The target is a DUF3455 domain-containing protein from an unclassified Limnobacter.

Target sequence: MIPQKWLSIVVAFAPGLLFAQTGASQKDLPALIQVATGNSLVLETKASGTIEYRCSKAQDPLTTYKWVMVGPRADLSDQGGEKIGDYSGPPARWTHKDGSFVTGSQVAVSPNSSKNIPLQLVKTDVSGGLGALTAISYVQRVNTKGGVAPSKKCTVDNVGEKAEVKYSAEYRFWKTN

Starting minibinder: SEKEKAKLLAKIKAELLAQMRKLYDDFKARVEAMIKSGEHKKNPGEFIAVIKDYLKQHKEIKKQIDPIDRDENNRRI

All structures and binding effects here are computed predictions that would need confirming by experiment.

We begin with L55I and H58Y in the binder, which together are expected to make little difference. Position 55 gives up only a glancing contact with the target's L62. At 58, tyrosine does what histidine does, hydrogen bonding to target D60 while resting against L62, so either polar ring seems able to fill that role. The starting design remains the parent sequence.

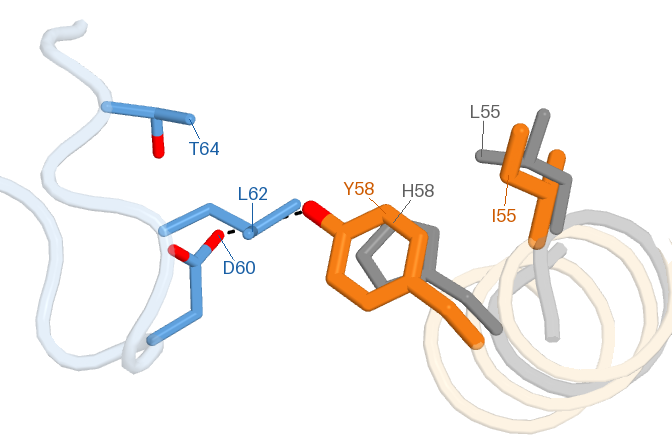
H58Y and L55I are shown near target D60, L62 and T64, with old side chains in gray, new ones in orange and target residues in blue. Throughout, dashed lines are the polar contacts of just the one model drawn; a bond that most other predictions lack is treated as absent in the text.

Round two tries H58R with K62N, and the pair is expected to hurt. Arginine still lies against target L62 but loses the hydrogen bond to D60, while asparagine drops the lysine's faint contacts with target D60 and T63. The binder shifts, rearranging its first helix's contacts along this target loop. The missing hydrogen bond is a plausible cause, and we keep the parent sequence.

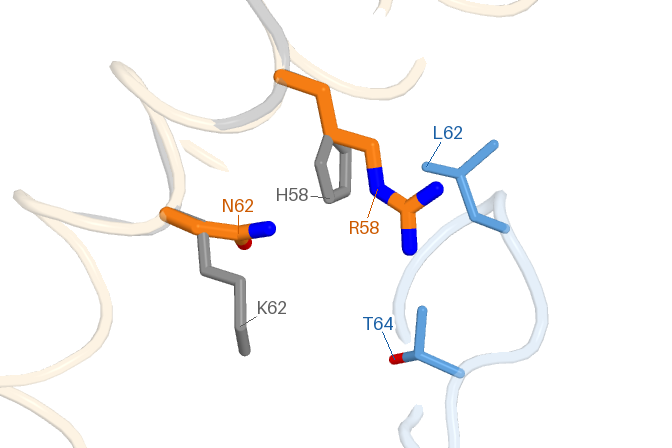
H58R and K62N appear with target L62 and T64, the old binder overlaid on the new pose.

Next come E2F, Y24L and R75Q, a combination expected to hurt binding. The three positions keep their respective target partners, V107, P61 and Q106. Yet the binder's unedited H58 loses its hydrogen bond to target D60, suggesting an indirect cost that we cannot assign to any one edit. None is kept.

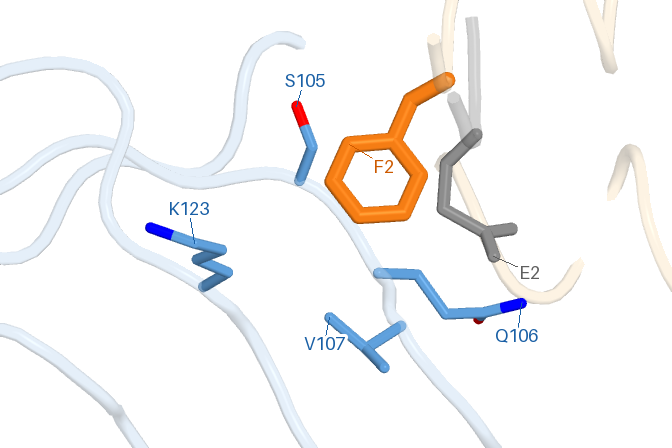
E2F is shown beside target S105, Q106, V107 and K123.

In round four, Y54F and R76L are expected to help. Phenylalanine sits against target L62 just as tyrosine did. Near the end of the binder's second helix, an arginine that only grazed the surface becomes a leucine nestled against target M69 and P90. Matching those nonpolar side chains may explain the gain, though the edits are not tested separately. Both enter the parent sequence.

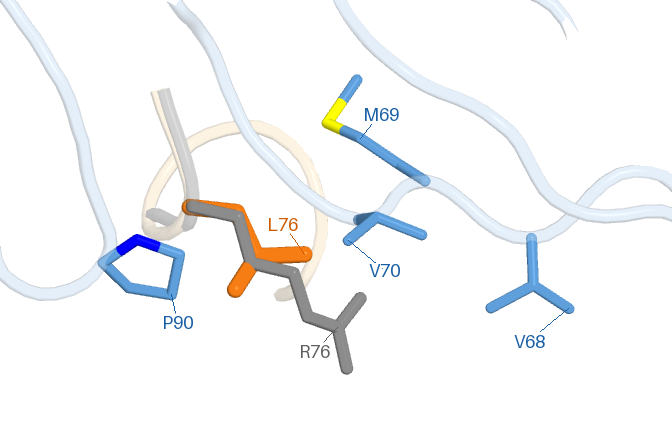
R76L is shown with target V68, M69, V70 and P90.

From there, F54L, N74G and L76Y are expected to hurt badly. In the parent sequence, F54 meets target L62, L76 meets target M69 and P90, and N74 touches target V109 and makes a backbone hydrogen bond with Q120. The variant cannot be placed reliably on the target, so we have no trustworthy new contacts to interpret. Glycine might loosen the helix, but that is conjecture. We discard all three.

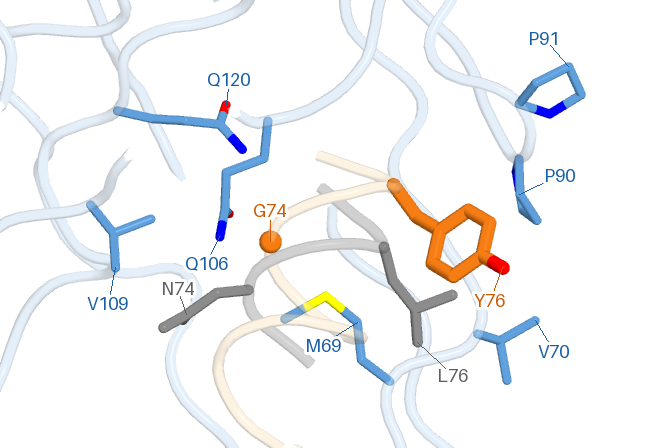
L76Y and N74G appear among target M69, V70, P90, P91, Q106, V109 and Q120.

Round six pairs F54L with N73L, and this too is expected to hurt a great deal. The leucines preserve the contacts with target L62 and M69, while the binder's K13 ends up near target K66, positive beside positive. Both rounds containing F54L fare poorly, hinting that 54 prefers an aromatic ring, although neither isolates it. The parent sequence stands.

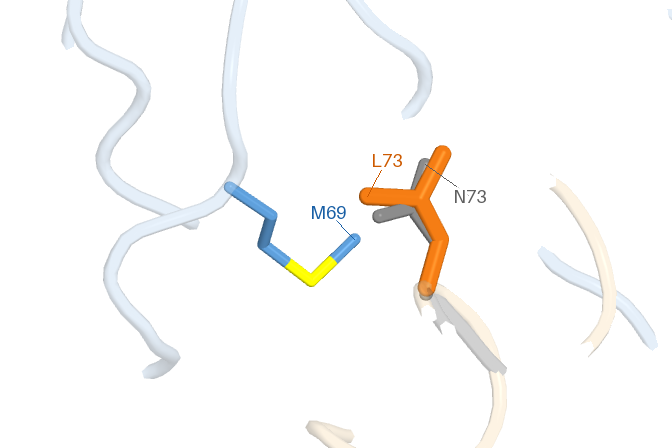
N73L is shown next to target M69.

With N73W and N74T, the edits are again expected to hurt. Tryptophan keeps target M69, reaches I117 and P118, and hydrogen bonds to target Y53. Threonine stays on target V109 but trades the backbone hydrogen bond with Q120 for a bond to Q106, and the binder's I77 loses target P72. Perhaps those losses outweigh the added contacts. We keep neither edit.

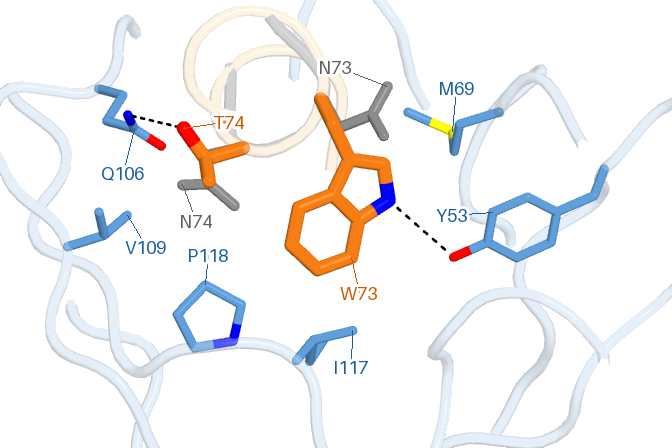
N74T and N73W are drawn with target Y53, M69, Q106, V109, I117 and P118.

Round eight brings L17H and R21Q to the first helix, where they are expected to help. Leucine simply leaned on target Q59, whereas histidine also hydrogen bonds to its backbone. Position 21 merely exchanges a light touch on target Q59 for one on P61. Loops often leave backbone groups available for bonding, so the histidine is the likelier contributor, though that is an inference. Both edits carry forward.

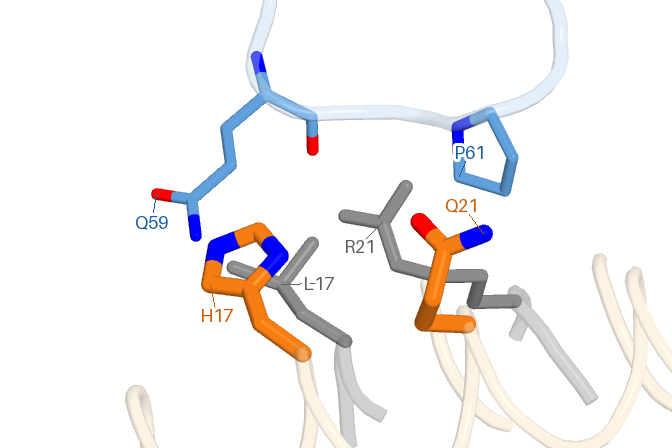
L17H and R21Q are shown alongside target Q59 and P61.

Now take Y24F and H58L, which are expected to hurt severely. Leucine cannot supply the histidine's hydrogen bond to target D60, and position 24 loses target P61, leaving both residues on L62 alone. The binder moves, and even its distant N74 and I77 lose target V109 and I51, respectively. This fits the idea that the D60 bond helps position the whole binder. The parent sequence is unchanged.

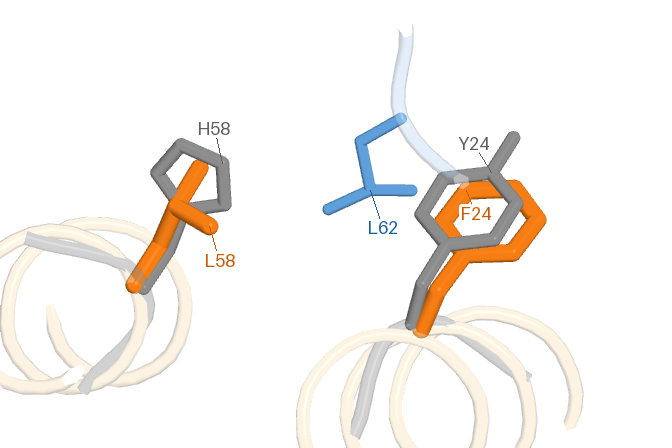
H58L and Y24F appear by target L62, with the old binder superimposed on the new pose.

In round ten, D66K, P67A and R70E together are expected to help. None of these binder positions has a lasting target contact before or after, so contacts do not explain the result. Proline disrupts helices and alanine favors them, so the second helix may become steadier, although the two charge reversals could also matter. All three join the parent sequence.

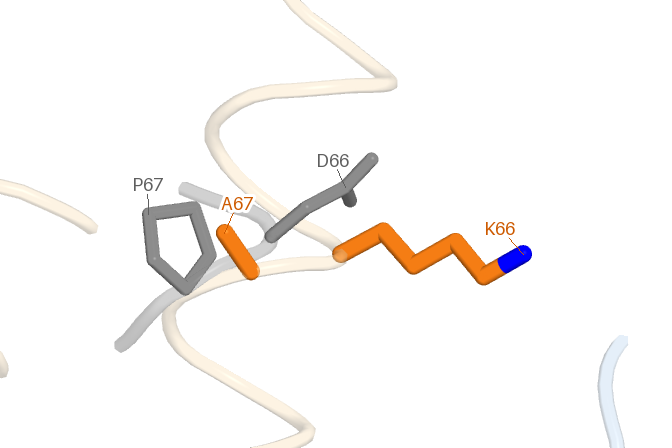
D66K and P67A are shown with no target residue near enough to draw.

K62M and R75K follow, and are expected to hurt substantially. Methionine settles against target D60, which the lysine only brushed, removing a positive charge near that acid. Position 75 still touches target Q106 but loses its backbone hydrogen bond. The binder's E2 and M20 also part from target V107 and D60, respectively. Either edit could be responsible, and both are dropped.

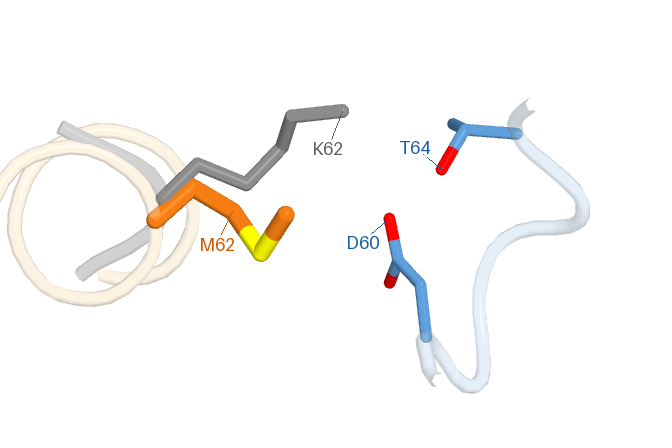
K62M is shown near target D60 and T64.

Round twelve combines M20L, K62E and L76R, a set expected to hurt sharply. Position 20 retains target D60 and P61. Arginine at 76 keeps target M69 and P90, adding V70 and a hydrogen bond to the M69 backbone. However, glutamate at 62 puts a negative charge beside target D60, and the binder's E2 loses target V107. Repulsion is a reasonable suspect, perhaps compounded by giving up leucine at 76. We stay with the parent sequence.

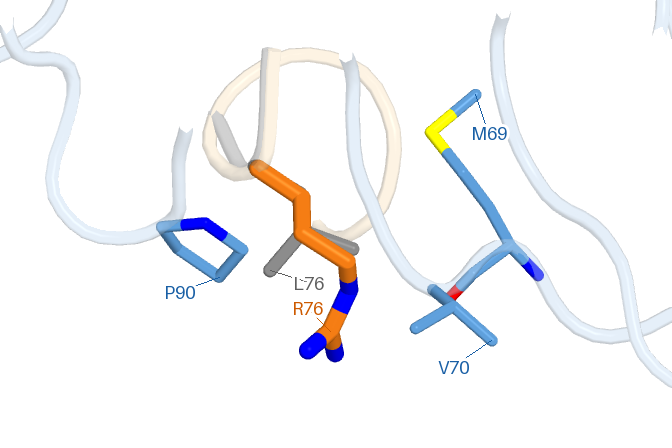
L76R is drawn beside target M69, V70 and P90.

What about Q21L, Y24F and H58F? They are expected to hurt considerably. Leucine makes firmer contact with target P61, but position 24 loses it, and as the binder shifts, its F54 leaves target L62. Phenylalanine at 58 still meets L62 but cannot hydrogen bond to target D60. Since tyrosine was tolerated there, a ring alone appears insufficient. These edits are set aside.

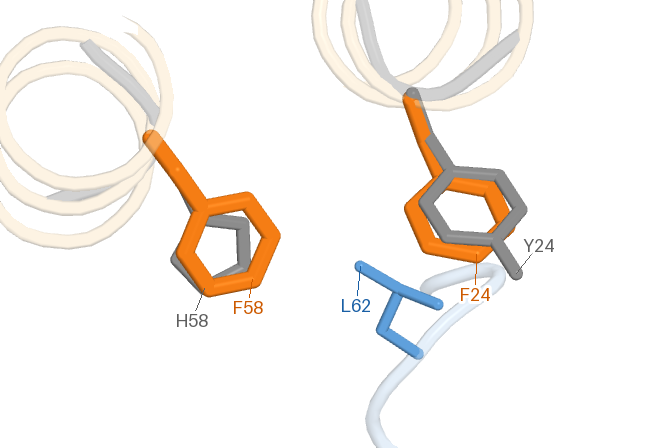
H58F and Y24F are shown at target L62, the old binder laid over the new pose.

Round fourteen, Y24F with K62Q, is expected to leave binding about the same. Phenylalanine holds both target P61 and L62, glutamine skims target D60 and T64 as lisine did, and the binder's E2 gains a hydrogen bond to target Q106. The hydroxyl at 24 thus looks dispensable, which points toward position 58 in the earlier Y24F combinations. With no clear gain, the parent sequence stays.

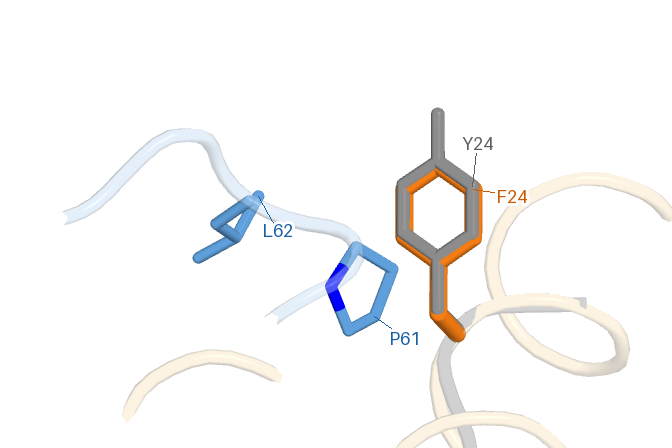
Y24F appears with target P61 and L62, the old binder aligned onto the new pose.

Then H17E, N73D and L76R are expected to hurt. Glutamate touches target Q59 without the histidine's bond to its backbone, and aspartate stays on target M69. Arginine bonds to the M69 backbone but loses target P90. Elsewhere, the binder's K62 meets target D60, and its K13 approaches the similarly charged target K66. The lost contacts and that repulsion may all contribute, and nothing carries forward.

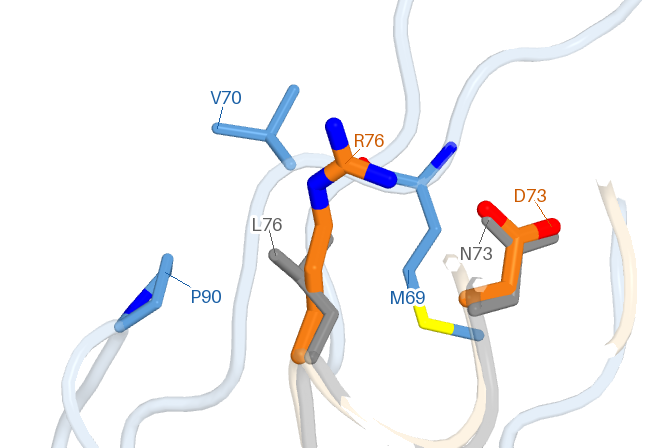
L76R and N73D are shown with target M69, V70 and P90.

In round sixteen, H17E and H58R are expected to hurt greatly. They replace the histidines that hydrogen bond to the target's Q59 backbone and to D60. No dependable bound arrangement emerges, but each edit accompanied the loss of its bond earlier, so losing both may leave this loop poorly held. Neither is adopted.

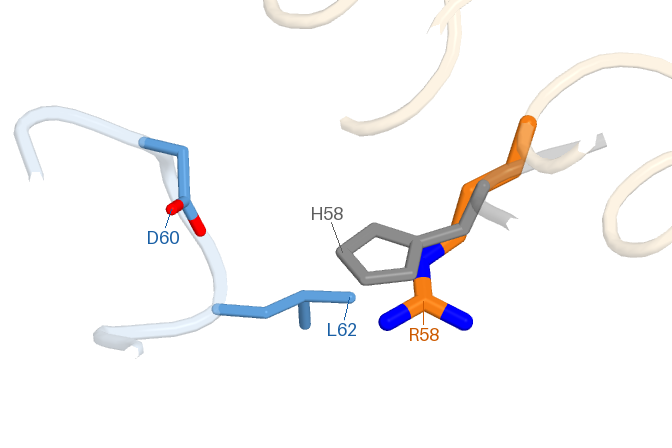
H58R is shown near target D60 and L62.

The best design overall is therefore the one from round ten, carrying L17H, R21Q, Y54F, D66K, P67A, R70E and R76L. It is predicted to bind far better than the start, with a confidently modelled interface.

Final sequence: SEKEKAKLLAKIKAELHAQMQKLYDDFKARVEAMIKSGEHKKNPGEFIAVIKDFLKQHKEIKKQIKAIDEDENNRLI

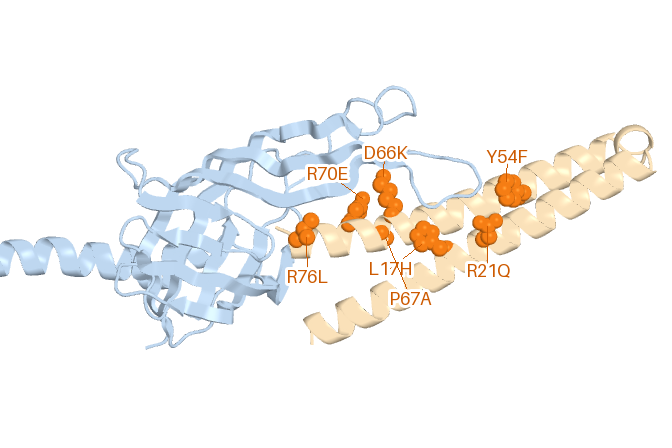
The whole final complex shows the target in pale blue and the binder in pale orange, with side chains that differ from the start as orange spheres.

So what does this target want? Along its loop from Q59 to L62, the predictions favor hydrogen bonds flanked by nonpolar contact. On the binder, that means histidine at 17 for the target's Q59 backbone, histidine or tyrosine at 58 for its D60, and M20 with aromatic rings at 24 and 54 around its P61 and L62.

Across the target's strands and neighboring loops, they favor leucine at binder position 76 against target M69 and P90, and keeping the binder's N73, N74 and R75 against target M69, Q120 and Q106, respectively. Two binder residues that are never edited also carry the modelled interface. D69 forms a salt bridge with target K66, and I77 sits among target I51, M69, P72 and I117, with backbone hydrogen bonds to Y87 and R141. A second helix free of the proline at 67 may support them.

The predictions argue against losing the hydrogen bond to target D60 and, more tentatively because the edits come in groups, against an acid at binder position 62 or leucine at 54. They also caution against gaining new contacts at the expense of existing backbone hydrogen bonds.